# Shaping a nanobody against bis(5'-nucleosyl)-tetraphosphatase

The target was the asymmetrical bis(5'-nucleosyl)-tetraphosphatase, an enzyme that cleaves dinucleoside tetraphosphates. The site spanned a highly charged helix, parts of nearby strands and several loops, one of which presented a tryptophan.

Target sequence: MSYDEVSAGAVVFYEGDGVEYLLLLYPAGHWDFPKGNVEPGESPEEAALREIKEETGIEAELIPGFREEVEYWYVKAGRRVRKKVIYFLARAPTKEVKLSWEHKGYAWLPYGQALARATYQTTKQVLAKAHKKLAELQRR

Starting nanobody: QLQLVESGGGLVQAGGSMRLSCAASRNWGGYKVGWHRQAPGKQRELVAKIDGGDTYYADSVKGRFTISRDNTKNTVYLQMNSLKVEDTAVYYCAAPKPGSTEAYWGQGTQVTVSS

Backbone model:
């Protein structure tokens, strides 16, 4: 299967007194996870970690066993574009964010507030799955 | 190390067109490039971005500006149509430094739109 565009990113979380999730304010005005294009010779995991570091300065650690793929179509310049975004789950060692020029803002939010803040339904769905995964890991 | 050099700026009459170039020292494959501008007395603003096949445009330029890439020349272009006096600025291209929130910046190219 070929896609016109493939991106990777992650649900980034921090464990303080409770779990908080990172959302970025994109220049277009929506709130979403860190993500970007998978470059030639790069795995989706490498792309997700690279994008987190390049967009926020966070050196995150991937949590094994979480991989969510979102596929959709949109029209660009009269042409249908098929896109896939691959989301991982990543632990941040700090809440300190140094934003790159690519983003207008950020927020660390508990689950309910992060769910409300996320702009797109697909973002909310991935967040819910990530939250469920973390709850399962914490019961161990 | 990535080096970026902007070119193509100059004087243009309102309603006119101009194409800026951002030449890179190496292959641009999945790399991101942003075109920014800084008008006198104002802060630098992002006007267009390309990341692989993905593009973004600021509302002030949407429909008038087009960002594109020629991989064979390691060059990113900003086609600017229907230019307005408000588009007068120094235009800079930027690319992220690998593994960092910092960026490589070009030297800038002046665009002046006269009425």
């Amino acid at each position: 299967m070929s896609y016109d565009e493939v991106s990777a990113g992650a649900v980034v979380f921090y464990e303080g007194d409770g779990v908080e999730y990172l959302l970025l304010l994109y220049p277009a005005g929506h709130w979403d996870f860190p993500k970007g294009n998978v470059e030639p010779g790069e795995s989706p995991e490498e792309a997700a970690l690279r994008e987190i570091k390049e967009e926020t300065g966070i050196e995150a650690e991937l949590i094994p066993g979480f991989r969510e793929e979102v596929e959709y179509w949109y029209v660009k310049a009269g042409r249908r574009v098929r896109k896939k975004v691959i989301y991982f789950l990543a632990r941040a060692p700090t809440k300190e964010v140094k934003l790159s020029w690519e983003h207008k803002g950020y927020a660390w939010l508990p689950y309910g507030q992060a769910l409300a803040r996320a702009t797109y339904q697909t973002t909310k769905q991935v967040l819910a799955k990530a939250h469920k995964k973390l709850a399962e890991l914490q019961r161990r | 190390q990535l080096q970026l050099v902007e070119s193509g700026g100059g004087l243009v009459q309102a309603g006119g067109s101009m194409r800026l170039s951002c030449a890179a020292s190496r292959n641009w494959g999945g790399y991101k490039v942003g075109w920014h501008r800084q008008a006198p007395g104002k802060q630098r603003e992002l006007v267009a971005k390309i990341d692989g096949g993905d593009t973004y445009y600021a509302d002030s330029v949407k429909g008038r500006f087009t960002i594109s890439r020629d991989n064979t020349k390691n060059t990113v272009y900003l086609q600017m149509n229907s230019l307005k006096v408000e588009d007068t600025a120094v235009y800079y291209c930027a690319a992220p430094k690998p593994g960092s929130t910092e960026a490589y910046w070009g030297q800038g190219t002046q665009v002046t739109v006269s009425s």

All structures and binding changes described here were computed, not measured in the lab. Residues are numbered sequentially along each chain, not by an antibody scheme. Each design made substitutions in the baseline, meaning the best nanobody up to that point.

## The three CDR loops

V33I+S100R was expected to be a weaker binder than the starting nanobody. In CDR1, valine and isoleucine both only grazed the target's W101. In CDR3, arginine stayed as loosely associated with the target's K53 and E54 as serine had been, forming no salt bridge. Hydrogen bonds from the binder's D51 to the target's N37 rearranged, but the contacts gave no clear explanation for the decline.

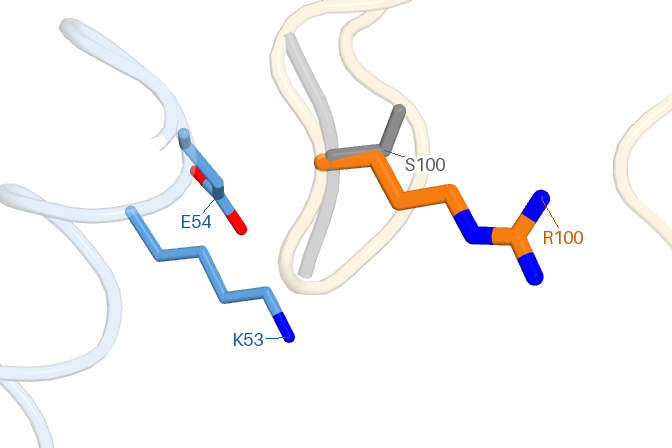
S100R near the target's K53 and E54, with the old side chain in gray, the new one in orange and target residues in blue. Each close-up shows one of several predicted models, with close polar atoms joined by dashes; the description keeps to bonds found in a majority of the models.

With G30A+G52E, the expectation was a much weaker binder. Alanine in CDR1 lost a faint contact with the target's E39. Glutamate in CDR2 packed against the target's E5 and N37 and hydrogen-bonded to the latter, but brought its negative charge close to E5. Repulsion may have outweighed the new contacts, although losing either glycine could also have strained a loop.

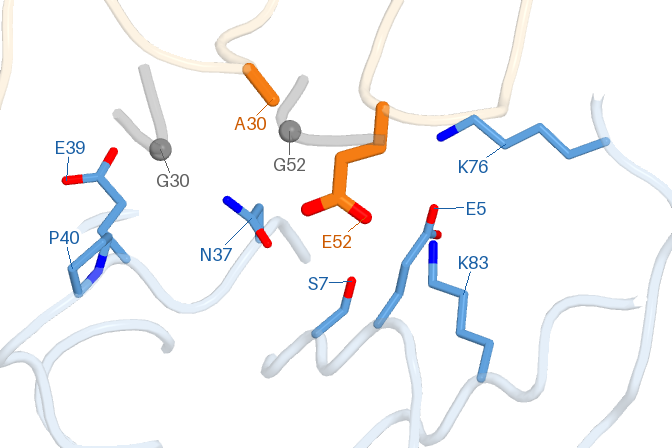
G52E and G30A, with target residues including E5, N37 and E39.

G53L+G99L was expected to be a stronger binder and became the baseline. Both glycines had made backbone hydrogen bonds, from CDR2 to the target's K76 and from CDR3 to the target's E54, and the leucines kept them. Leucine 53 added packing against the target's D4 and E5, plus a backbone bond to E5, while leucine 99 lay against R50 and K53 of the target helix. Charged side chains have hydrocarbon stems, which probably gave the leucines useful surface to cover.

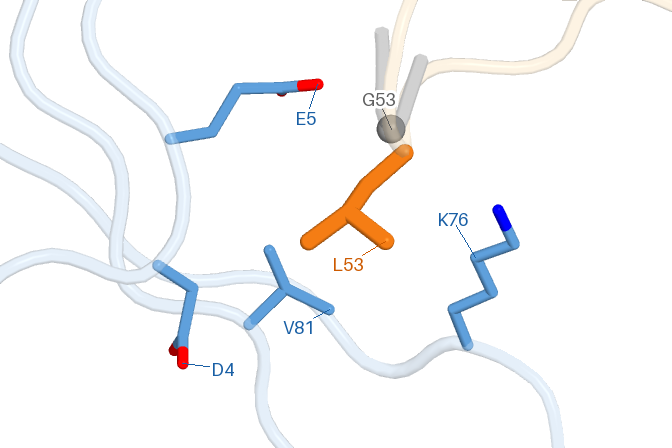
G53L beside the target's D4, E5, K76 and V81.

## CDR2 and the base of CDR3

The L53K+Y56L design was predicted to be a much weaker binder than this new baseline. Lysine kept packing against the target's E5 but formed no salt bridge, and it lost both the backbone bond to E5 and the packing against D4. At position 56, leucine touched the target's Y26 and P27, whereas tyrosine had covered P27 and A28. Either substitution could have been responsible.

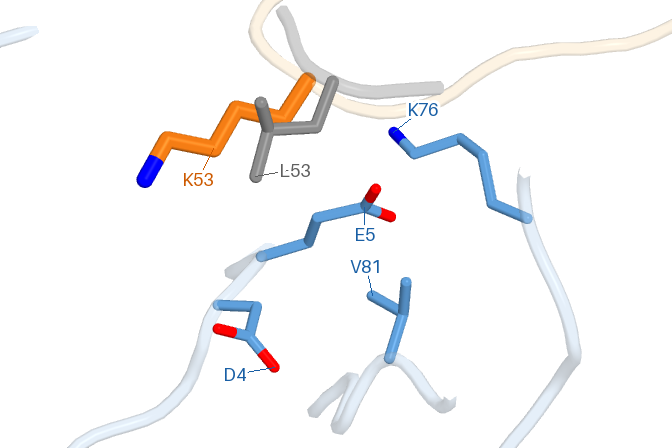
L53K with the target's D4, E5, K76 and V81.

A94Y was also expected to give a much weaker binder. The alanine sat at the base of CDR3, just brushing the target's W101. The tyrosine variant could not be placed reliably on the target, so its contacts were unknown. Plausibly, there was too little room for a large ring.

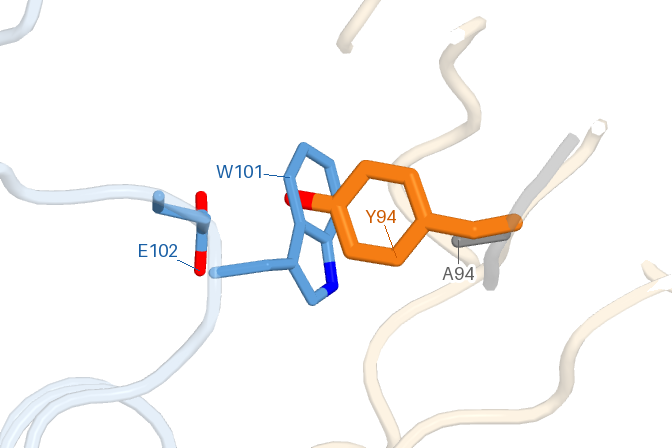
A94Y laid onto the baseline's pose, near the target's W101 and E102.

For D54Y, the prediction was a weaker binder. This CDR2 aspartate had sat near the like charge of the target's E5, but it also made a backbone hydrogen bond to that residue and a salt bridge to the target's K83. Tyrosine exchanged these for packing against the target's Y74. The polar contacts were apparently worth more than the ring's packing and any relief from repulsion.

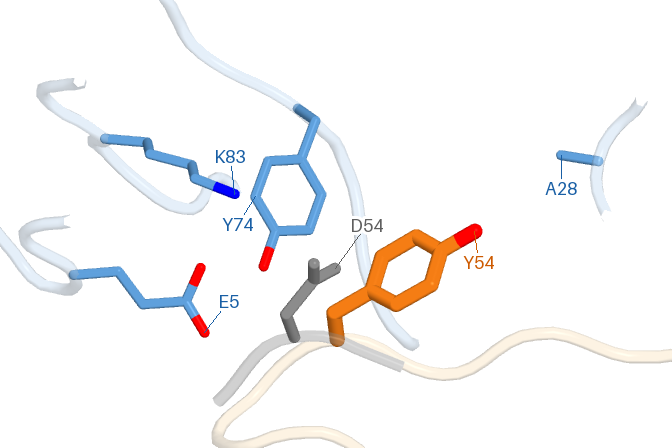
D54Y among the target's E5, A28, Y74 and K83.

D51Y+L53P, both in CDR2, was expected to be a much weaker binder. Like the aspartate it replaced, tyrosine packed against and hydrogen-bonded to the target's N37. It also reached the target's G36 and replaced a close approach of like charges with a hydrogen bond to the target's E51. Proline, which has no backbone NH to donate, lost the bond to the target's E5 and the packing against D4. Those losses or a distorted loop may have dominated, but the two substitutions were not separated.

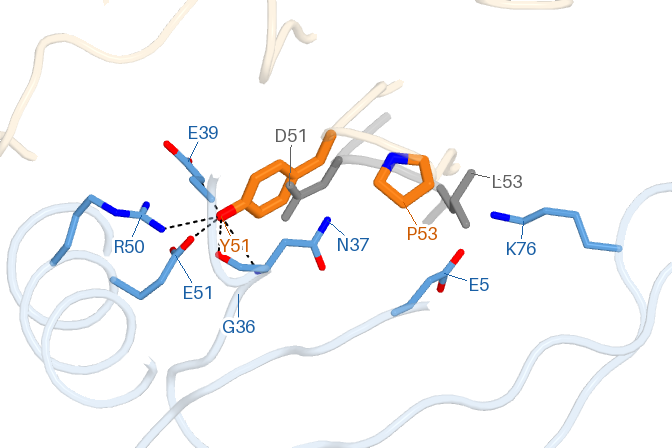
D51Y and L53P, with target residues including E5, G36, N37, E51 and K76.

## Around the target's E5, E39 and P27

L53G+S100K yielded a design expected to be a weaker binder. Glycine kept the backbone bond to the target's K76 but gave up leucine's contacts with D4 and E5. In CDR3, lysine only skimmed the target's K53 and E54, as serine had, so it seemed to offer nothing in return.

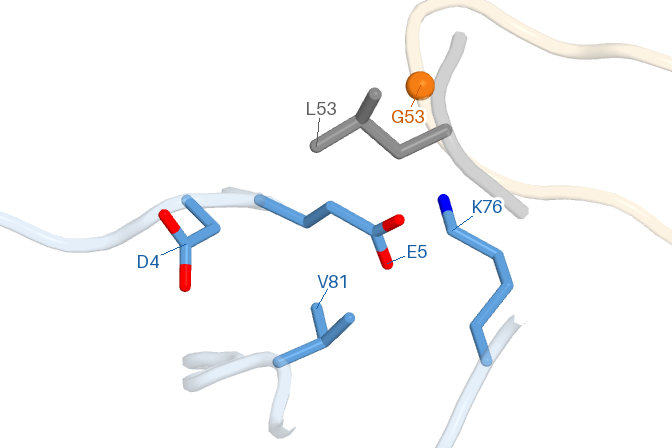
L53G next to the target's D4, E5, K76 and V81.

Y31N left predicted binding about unchanged, and the baseline kept its tyrosine. That CDR1 ring had rested against the target's E39 and P40, whereas asparagine scarcely reached E39. This suggested that the packing there contributed little.

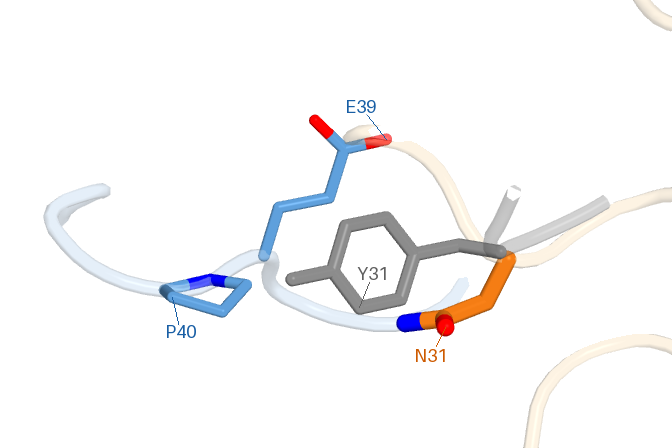
Y31N beside the target's E39 and P40.

The Y56F design was expected to bind about as well as the baseline and was not carried forward. Phenylalanine covered the target's P27 and A28 just as tyrosine had. Aromatic rings often stack well against proline, and the hydroxyl appeared dispensable at this CDR2 position.

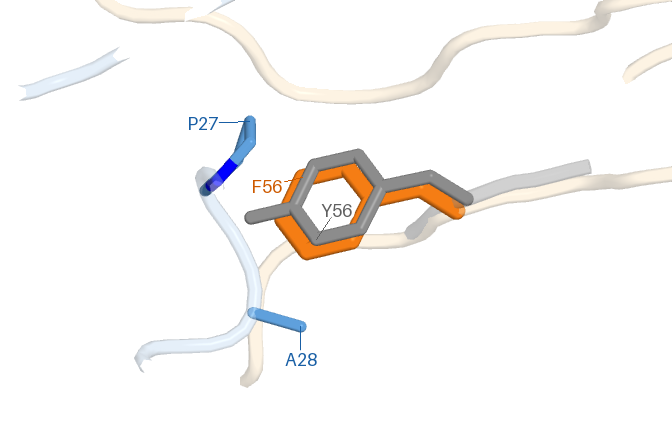
Y56F with the target's P27 and A28.

Combining L53G+S100R gave a predicted weaker binder. Glycine again lost the packing against the target's D4 and E5, this time keeping the backbone bond to E5 but not to K76. Arginine remained at the fringe of the target's K53 and E54. The lost leucine was a plausible cause, although S100R had also appeared in an earlier design predicted to bind more weakly.

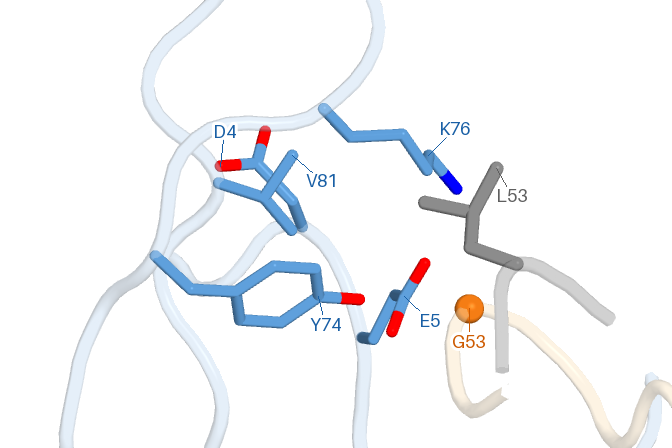
L53G among the target's D4, E5, Y74, K76 and V81.

## CDR3 along the target helix

P98Y was expected to make a stronger binder, and it joined the two leucines in the baseline. Proline had made only glancing contact with the target's E54, while tyrosine packed against the target's R50. An aromatic face suits arginine's flat, positively charged end, which may explain the gain. Removing proline could also have relaxed the loop.

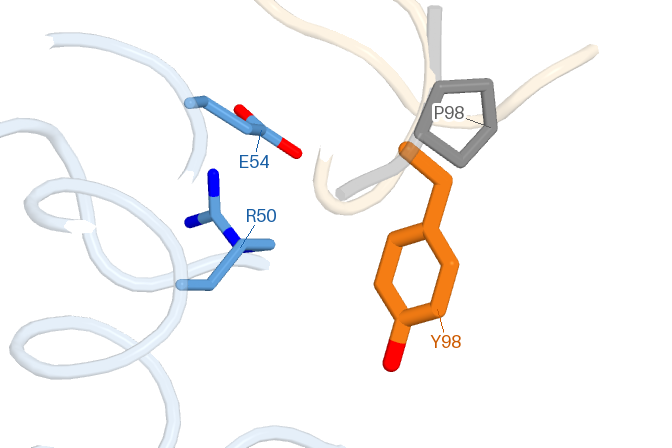
P98Y near the target's R50 and E54.

Against that baseline, T101R was predicted to be a much weaker binder. Threonine had nestled among the target's T56, K98 and S100, and the arginine variant gave no dependable arrangement of the complex. Crowding, or repulsion from the target's K98, was a possible cause, but there were no reliable new contacts to check.

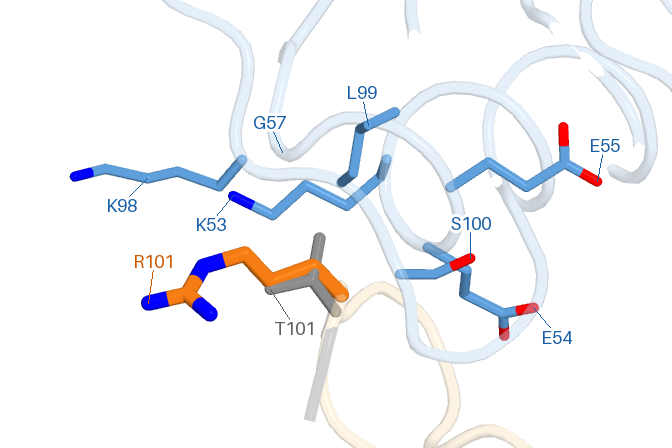
T101R with target residues including E54, G57, K98 and S100.

The reversion L99G was expected to produce a weaker binder. Glycine preserved the backbone bond to the target's E54 but lost the packing against R50 and K53. Because it came alone, this substitution showed that the leucine mattered to the prediction, probably by covering those long helix side chains.

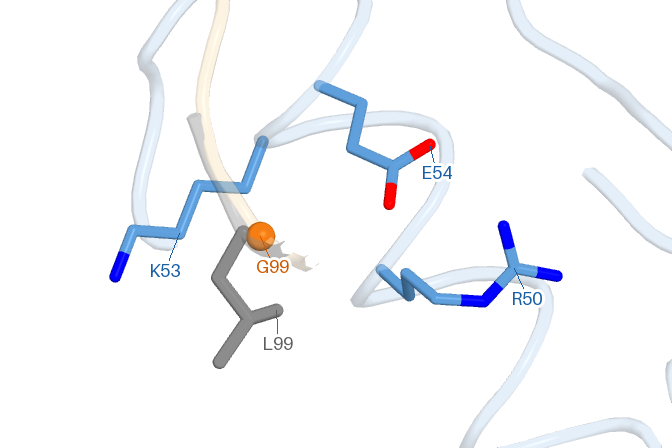
L99G beside the target's R50, K53 and E54.

## CDR2 against the target's P27 and N37

G52N+Y56N was predicted to be a weaker binder, leaving the baseline in place. Asparagine 52 packed against the target's N37, which glycine had only grazed, while the binder's neighboring L53 lost its packing against the target's D4. Asparagine 56 still touched the target's P27, but traded packing against A28 for a hydrogen bond to its backbone. Losing the ring, the flexible glycine or both may have been the cost.

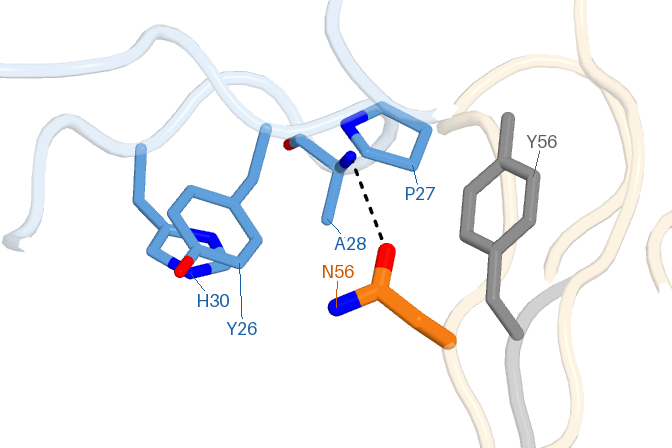
Y56N among the target's Y26, P27, A28 and H30.

## The whole interface

The best design overall carried G53L+P98Y+G99L. It was expected to be a much stronger binder than the starting nanobody, and its interface was predicted with confidence.

Final nanobody: QLQLVESGGGLVQAGGSMRLSCAASRNWGGYKVGWHRQAPGKQRELVAKIDGLDTYYADSVKGRFTISRDNTKNTVYLQMNSLKVEDTAVYYCAAPKYLSTEAYWGQGTQVTVSS

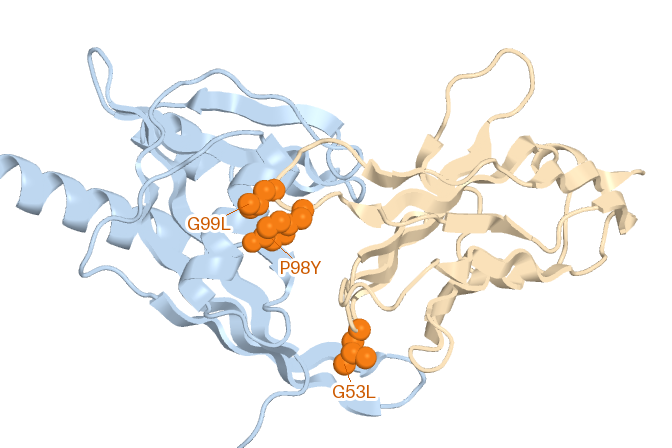
The final complex, with the target in pale blue, the binder in pale orange and the side chains of G53L+P98Y+G99L as orange spheres.

The predictions favored a binder that combined charge pairing with nonpolar packing. The binder's K32 paired with the target's E51, E55 and E102, its K49 with the target's E102, and its own E102 with the target's K98. The binder's H36, L46 and K49 packed around the target's W101. None of these binder positions was varied, so their importance was inferred from contacts alone.

In CDR3, the predictions favored tyrosine at 98 and leucine at 99 against the helix, with compact threonine at 101. In CDR2, they favored aspartate at 54 for the target's K83. Evidence from combined substitutions also pointed to aspartate at 51, glycine at 52, leucine at 53 and an aromatic ring at 56, where phenylalanine served as well as tyrosine.

The predictions argued against tyrosine at 94, arginine at 101 and, less directly, an added acid near the target's E5. Positive side chains at 53 or 100 found no salt bridge despite nearby acids, and every design carrying one was expected to be a weaker binder.